Substitutions in an antibody Fv directed at KhpA

The target is the bacterial RNA-binding protein KhpA: MSDDVVEGVADELDDDEAPAPTAEDVLAYLVESLVDDPDSVEIDSVEGRRGVSLEVRVAAGDMGRVIGRRGRMANAIRTVVRAAAVKDGVATDVDFVD

The starting Fv, numbered sequentially along each chain, is: VH: QVQLQESGPGLVKPSETLSLTCTVSGFSVSNSFWHWVRQAPGKGLEWLGVIDFEGDPTYNTPFTSRLTISVDTSKNQFSLKLSSVTAADTAVYYCARMYMTYFAHWGQGTLVTVSS VL: EIVLTQSPDFQSVTPKEKVTITCRASQSIYSDLHWYQQKPDQSPKLLIKHASTLQSGIPSRFSGSGSGTDFTLTINSLEAEDAATYYCQQGDYTLSTFGQGTKLEIK

The predicted pose of the binder on its target:
């Protein structure tokens, strides 16, 4: 796991993109660090009235790595991403989908 | 498209074990969390428990002594056994698939009647 | 355990009217509150996830709002096909609970 992910660099590049750019960048970093096939990771933003749903797709063999036993990794990811979303000023939710 | 189908006997005698199977189509049972939910006639939905992709179940507290949930990866199925049933266990039983916090897919449900 | 309490338990309503159903959680659940519709002899159907995100194929007269402990499902301009029982739900991979349900009937 690398500590060289820099929020400042991501913020600089995201001014026109996503409604939750900090949350999405953190989510992408965490998921790509956990899977065997980071090139298959897809994150889609689905906008709602007061928040953003981040839908994550991974290779089928990687789903267990991102969810973890009893869902503990997935819950940890959701917690960290919600904290990151404070910088985006929106509520976020993370769903691991087909 | 993911499809879930419950199967098993519709009639079970009191004190015996209720046994149901959910057959999963269009998705591997090894890649998700699988739930059982029941609904007594005229009543609300009651969550029974869940099994993760590694075969580790978690049960709703009132059922911990009677409920077993298991997975059979070779048949792409997961199952419910509820021992020592009474008339109070008469219900429609649903299998369901969760995404993070909500149930994205439901079986059609199967009625199990506990009667002499 | 998180308890979800719905209100009302039952409501008889006239077509075209606005219907409001509430769900109160015993402790904060952020926006992790989901709404289901269940018609007689059918499985529950997800209407709204994460308090306010309308599912694909669900009519726009349905909406949801709230966060923390207080949540609302709204049906603008009720239609006869909306006669059903509505449930709120929260949970995660280890535990799930449902509200007791709200039955809507058409006058």
């Amino acid at each position: 796991m690398s500590d060289d992910v820099v929020e400042g660099v991501a913020d600089e590049l995201d001014d026109d993109e996503a409604p939750a750019p900090t949350a999405e960048d953190v989510l992408a970093y965490l998921v790509e660090s956990l899977v065997d096939d980071p090139d298959s990771v897809e994150i889609d933003s689905v906008e709602g009235r007061r928040g953003v749903s981040l839908e994550v797709r991974v290779a089928a063999g990687d789903m267990g790595r991102v969810i973890g036993r009893r869902g503990r990794m997935a819950n940890a990811i959701r917690t960290v991403v919600r904290a990151a979303a404070v910088k985006d000023g929106v509520a976020t939710d993370v769903d691991f989908v087909d | 498209q993911v499809q879930l189908q419950e199967s098993g006997p519709g009639l079970v005698k009191p004190s015996e074990t209720l046994s149901l199977t959910c057959t999963v189509s269009g998705f591997s049972v090894s890649n998700s969390f699988w739930h059982w939910v029941r609904q007594a006639p005229g009543k609300g939905l009651e969550w029974l428990g869940v099994i993760d992709f590694e075969g580790d179940p978690t049960y709703n507290t009132p059922f911990t002594s009677r409920l077993t949930i298991s997975v059979d990866t070779s048949k792409n199925q997961f199952s419910l056994k509820l021992s020592s049933v009474t008339a109070a266990d008469t219900a429609v039983y649903y299998c369901a698939r969760m995404y993070m916090t909500y149930f994205a897919h439901w079986g059609q449900g199967t009625l199990v009647t506990v009667s002499s | 355990e998180i308890v979800l309490t719905q209100s009302p338990d039952f409501q008889s309503v006239t077509p075209k009217e606005k219907v409001t159903i509430t769900c109160r959680a015993s402790q904060s659940i952020y926006s992790d509150l989901h709404w289901y519709q269940q018609k007689p002899d059918q499985s529950p159907k997800l209407l709204i996830k994460h308090a306010s995100t309308l599912q694909s194929g669900i009519p726009s007269r349905f909406s949801g709002s709230g966060s923390g402990t207080d949540f609302t499902l709204t049906i603008n301009s009720l239609e006869a096909e909306d006669a059903a029982t509505y449930y709120c739900q929260q949970g995660d991979y280890t535990l799930s609970t449902f509200g007791q349900g709200t039955k809507l009937e058409i006058k």

All structures described here, and all gains, losses and neutral effects, are computed rather than measured.

Heavy M100R is predicted to render the binder far less potent at binding the target. In CDR-H3, Met100 lies against Ala74, Arg78, Asp95 and Phe96 of KhpA, whereas the arginine mutant cannot be placed reliably. A positive charge beside the target's Arg78 is a plausible cause. The starting design remains the parent.

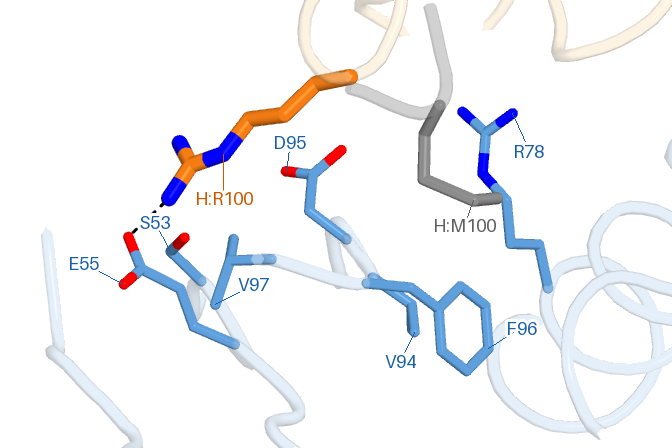
Heavy M100R, with the old side chain in gray, the new in orange and target residues, including Arg78, Asp95 and Phe96, in blue. Only one of the repeated predictions is pictured each time, with dashes for its possible hydrogen bonds; the text counts only contacts that most of the models share.

As a result of heavy F33H, predicted affinity is gained. Phe33 of CDR-H1 touches the target's Ile67 and Arg70, and histidine keeps only Ile67. Heavy Phe53 also loses target Ile67, and light Tyr30 loses target Arg82. These losses do not explain the gain, although a smaller, more polar ring may suit the arginine-rich target loop. The mutant becomes the parent.

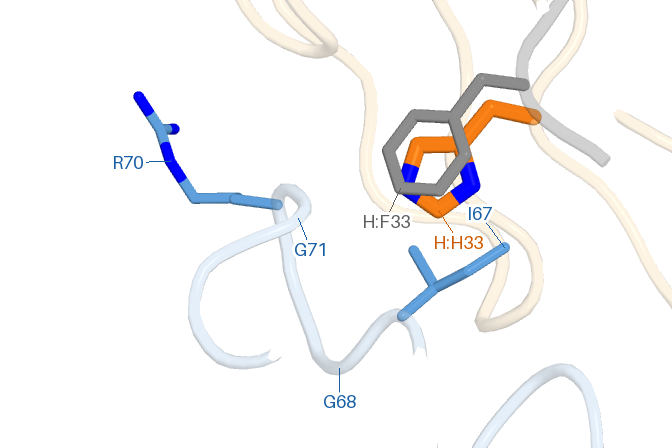
Heavy F33H beside target Ile67, Gly68, Arg70 and Gly71.

Where heavy R97E is made, computed affinity drops steeply. Arg97 of CDR-H3 forms a salt bridge with the target's Asp98, and glutamate leaves no dependable model of the complex. Reversing the charge presumably turns attraction into repulsion, and Arg97 is retained.

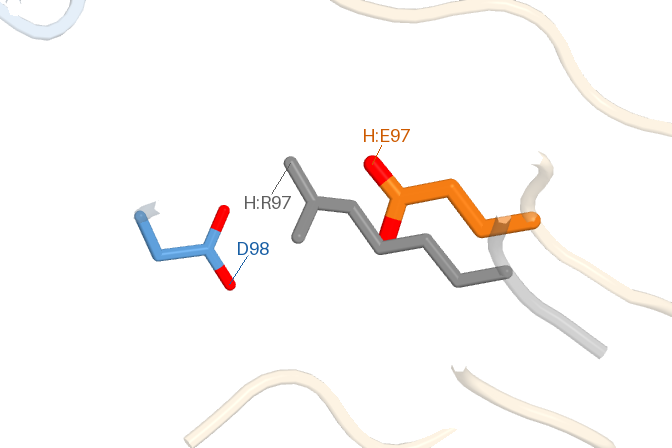
Heavy R97E with target Asp98.

The light K49H mutant is predicted to perform worse than the parent. The framework lysine pairs with the target's Glu55 and Asp95 and hydrogen-bonds to its Ser53, while histidine only grazes Asp95. Light His50 also loses Asp95, though heavy Met100 gains it and heavy Asn31 reaches target Ala60. This acidic patch seems to prefer a long, positive side chain to a short, mostly neutral one, and Lys49 stays.

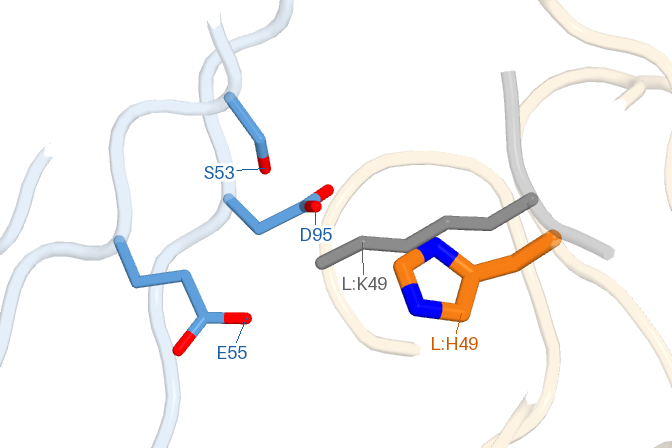
Light K49H facing target Ser53, Glu55 and Asp95.

Relative to the parent, heavy F53Y is expected to bind better. In CDR-H2, tyrosine keeps the phenylalanine's contacts with target Gly64 and Gly68 and adds Arg69. Heavy Asn31 gains a backbone-to-backbone hydrogen bond with target Gly64, heavy His33 bonds to the backbone of target Gly68, and heavy Met100 meets target Asp95. The hydroxyl may help seat both CDR-H1 and CDR-H2 against this polar surface. The substitution is carried forward.

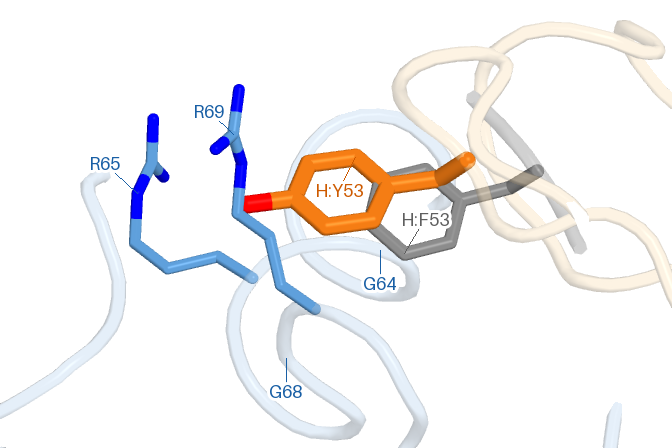
Heavy F53Y against target Gly64, Arg65, Gly68 and Arg69.

In the presence of heavy M100W, modelled binding appears greatly diminished. Tryptophan keeps the methionine's contacts with target Ala74, Arg78, Val94 and Phe96 and bonds to the Val94 backbone, but gives up Asp95. Although light Gly66 gains a hydrogen bond to target Arg50, those from heavy Asn31 to target Gly64 and from light Ser31 to target Asp93 disappear, as does the contact of heavy Phe27 with target Ala60. The bulky ring probably shifts the Fv, and the parent is unchanged.

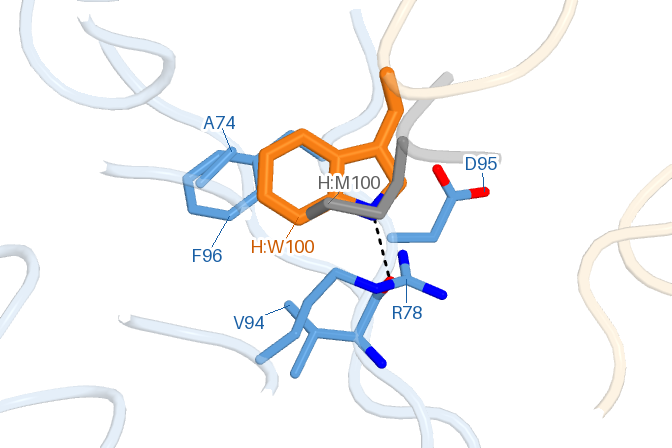
Heavy M100W among target Ala74, Arg78, Val94, Asp95 and Phe96.

Heavy M100Y renders the binder much less potent in the prediction. Tyrosine hydrogen-bonds to the target's Asn75 and Arg78 but loses the methionine's packing against Val94 and Asp95. Heavy Tyr102 gains a bond to target Asp95, yet the bonds from heavy Asn31 and light Ser31 again break, and heavy Phe27 leaves target Met63. Met100 is kept, and the three replacements together suggest that this site suits a slender, flexible, nonpolar side chain.

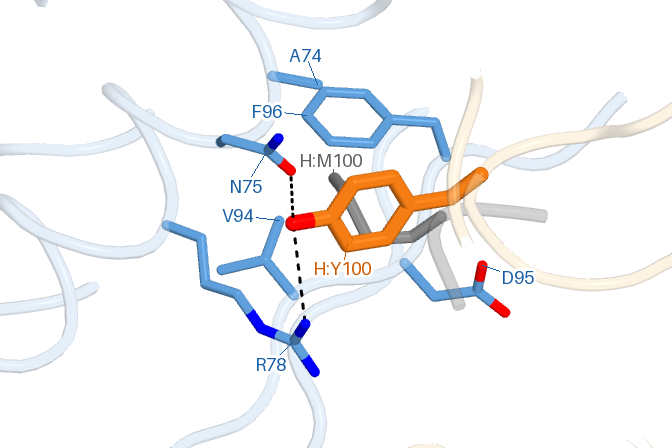
Heavy M100Y near target Ala74, Asn75, Arg78 and Phe96.

With light Y30F, predicted affinity is neither gained nor lost to any clear degree. Either ring at this CDR-L1 position rests against the target's Arg82, so the hydroxyl seems dispensable. The parent keeps Tyr30.

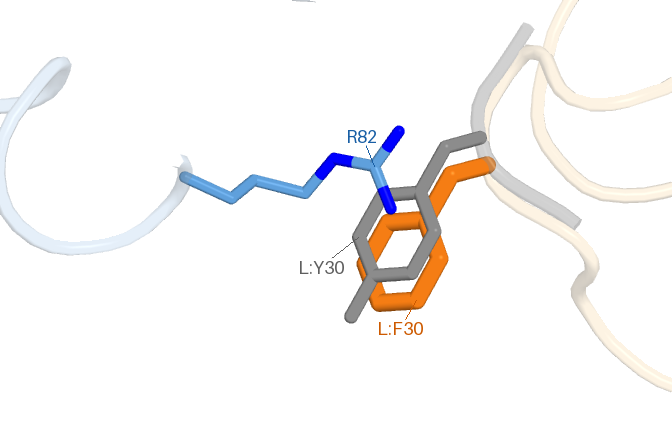
Light Y30F beside target Arg82.

Where heavy S32N is made, computed affinity climbs. Ser32 of CDR-H1 only brushes target Ile67, and asparagine is just as marginal against Ala60 and Met63. Elsewhere, heavy Val2 and Phe27 gain target Asp98, and heavy Tyr53 gains target Arg65. In exchange, heavy Phe27 leaves target Met63, heavy Met100 leaves target Val94, and heavy Asp52 loses its bond to the backbone of target Arg70. The benefit may therefore be indirect, through an adjustment of the loop. This mutant becomes the parent.

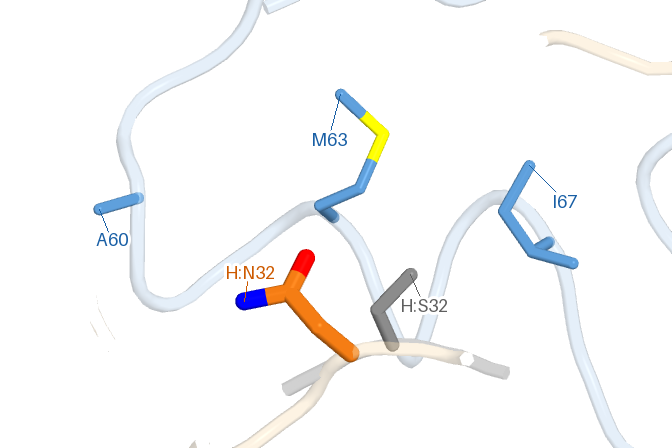
Heavy S32N with target Ala60, Met63 and Ile67.

Relative to the parent, light I29V is predicted to bind about the same. Neither side chain at this CDR-L1 position makes lasting contact with KhpA, which is consistent with a neutral result. Ile29 remains.

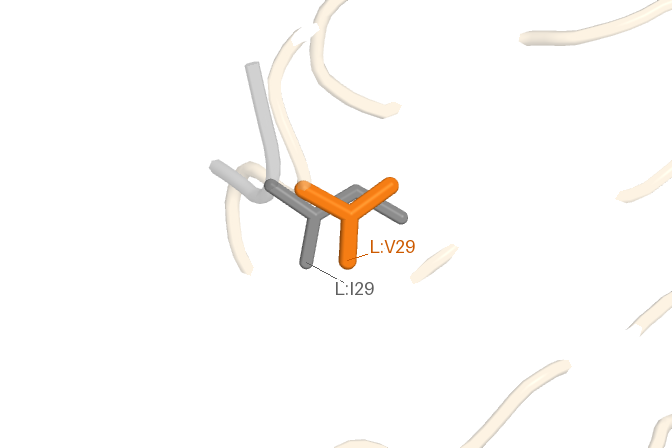
Light I29V, with no target residue close enough to be drawn.

In the presence of light D92E, modelled binding appears sharply reduced. Both acids at this CDR-L3 position merely skim the target's Asn75, so local contacts do not account for the drop. Farther away, heavy Val2 and Phe27 lose target Asp98 and heavy Glu54 loses its packing against target Arg69, while heavy Asn31 gains target Gly61 and heavy Tyr102 bonds to target Asp95. The substitution is not kept.

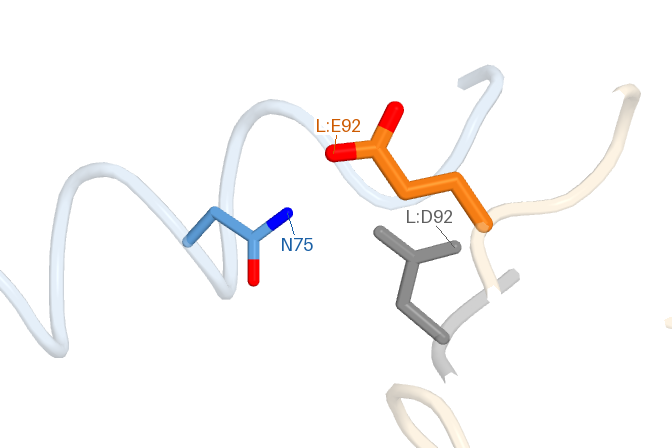
Light D92E near target Asn75.

The heavy Y53F mutant is predicted to perform far worse than the parent. Without its hydroxyl, the ring still covers target Gly64 and Gly68 but no longer reaches Arg65 or Arg69. Heavy Val2 and Met100 also lose target Asp98 and Asp95, respectively. This reversion supports a role for the hydroxyl in a second background, and Tyr53 stays.

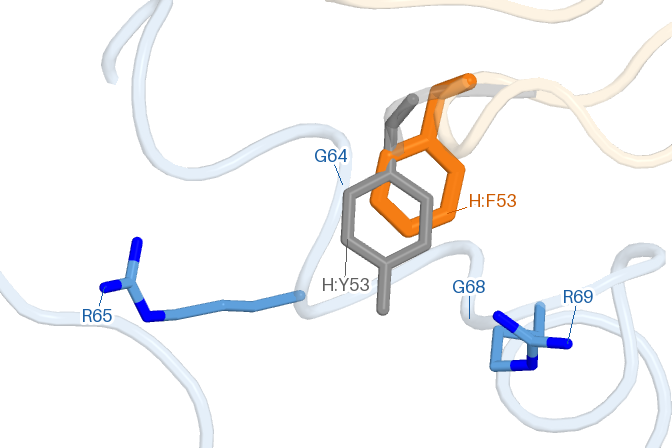
Heavy Y53F against target Gly64, Arg65, Gly68 and Arg69.

Heavy D52L is expected to render the binder far less potent. Asp52 of CDR-H2 has only slight contact with target Arg69 in the parent, yet the leucine mutant has no well-defined binding mode. The aspartate may complement the basic target loop or support the shape of its own, and a hydrophobic residue might do neither. Asp52 is retained.

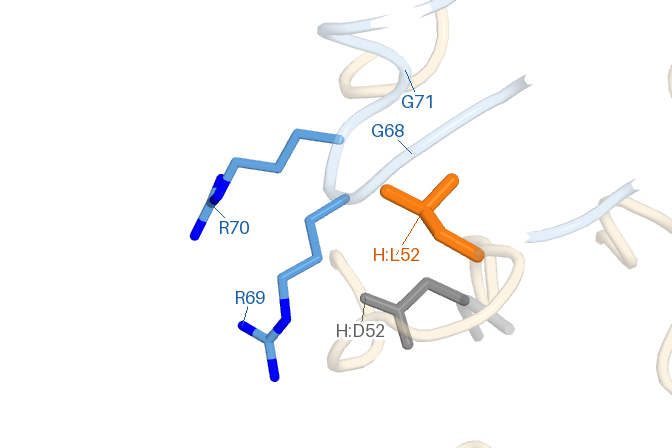
Heavy D52L, laid onto the parent's pose, beside target Gly68, Arg69, Arg70 and Gly71.

As a result of heavy Y99R, much predicted affinity is lost. Tyr99 of CDR-H3 lies against target Val97 and Asp98 and hydrogen-bonds to both the backbone and side chain of Asp98, whereas arginine offers only a salt bridge to that residue. Heavy Val2, Asn31 and Tyr53 lose their links to target Asp98, Gly64 and Arg65, respectively, and new contacts from heavy Asp52 and light Asp92 and Tyr93 do not compensate. Charge pairing seems unable to replace the fit of the ring, and Tyr99 is kept.

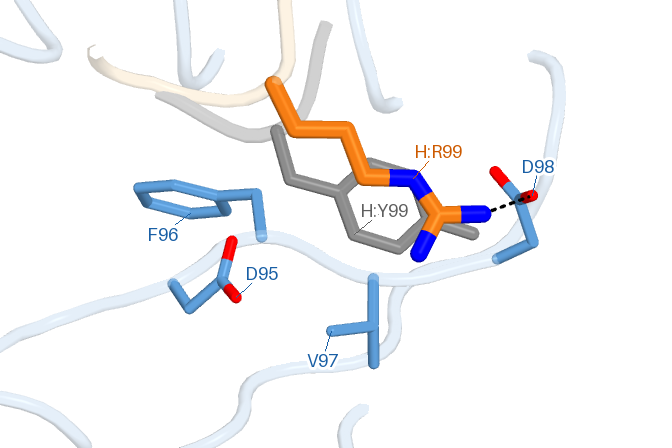
Heavy Y99R along target Asp95, Phe96, Val97 and Asp98.

Where heavy N31L is made, computed affinity falls greatly. Leucine at this CDR-H1 position touches target Ala60, but the backbone hydrogen bond to target Gly64 is gone. Heavy Val2 and Phe27 lose target Asp98 and heavy Tyr53 loses target Arg65, although heavy Met100 regains target Val94. Since the lost bond belongs to the main chain, the side chain probably acts through the position of the loop. Asn31 stays.

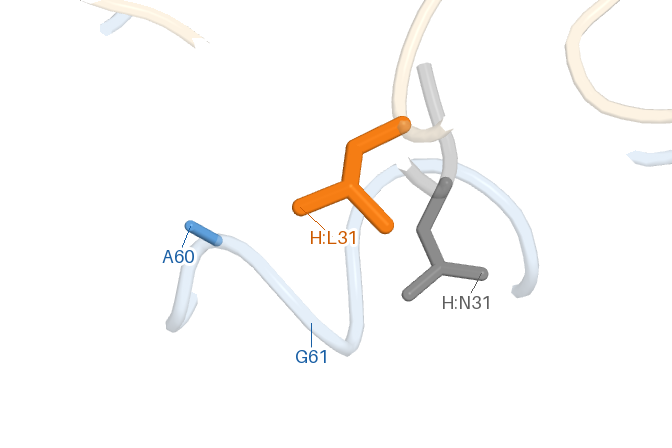
Heavy N31L near target Ala60 and Gly61.

The best design carries heavy S32N/F33H/F53Y and an unchanged light chain. It is predicted to bind far better than the starting Fv, and its interface is modelled with confidence.

Its sequence is: VH: QVQLQESGPGLVKPSETLSLTCTVSGFSVSNNHWHWVRQAPGKGLEWLGVIDYEGDPTYNTPFTSRLTISVDTSKNQFSLKLSSVTAADTAVYYCARMYMTYFAHWGQGTLVTVSS VL: EIVLTQSPDFQSVTPKEKVTITCRASQSIYSDLHWYQQKPDQSPKLLIKHASTLQSGIPSRFSGSGSGTDFTLTINSLEAEDAATYYCQQGDYTLSTFGQGTKLEIK

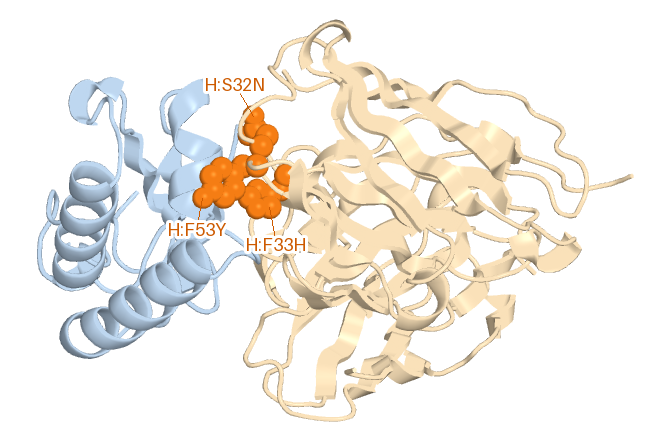
The final complex, with KhpA in pale blue, the Fv in pale orange and the side chains of heavy S32N/F33H/F53Y as orange spheres.

The predictions favor a binder that matches both the basic and the acidic surfaces of KhpA. The target stretch from Gly64 to Gly71 is best met by polar rings at heavy His33 and Tyr53, together with light Tyr93 and the backbone of heavy Asn31, with heavy Asn32 apparently helping indirectly. Acids answer the arginines, heavy Glu54 and Asp56 at target Arg69 and light Asp32 at target Arg78 and Arg82. The acidic surface calls for long, positive side chains, heavy Arg97 at target Asp98 and light Lys49 at target Glu55 and Asp95, alongside the hydrogen-bonding ring of heavy Tyr99 and the flexible, nonpolar heavy Met100.

The predictions tolerate the conservative changes at light positions 29 and 30. They disfavor removing or reversing those positive charges, placing tryptophan, tyrosine or arginine at heavy 100, and trading the ring at heavy 99 for arginine. They also disfavor leucine at heavy 31 or 52 and a longer acid at light 92, so a side chain with little target contact is not necessarily free to change.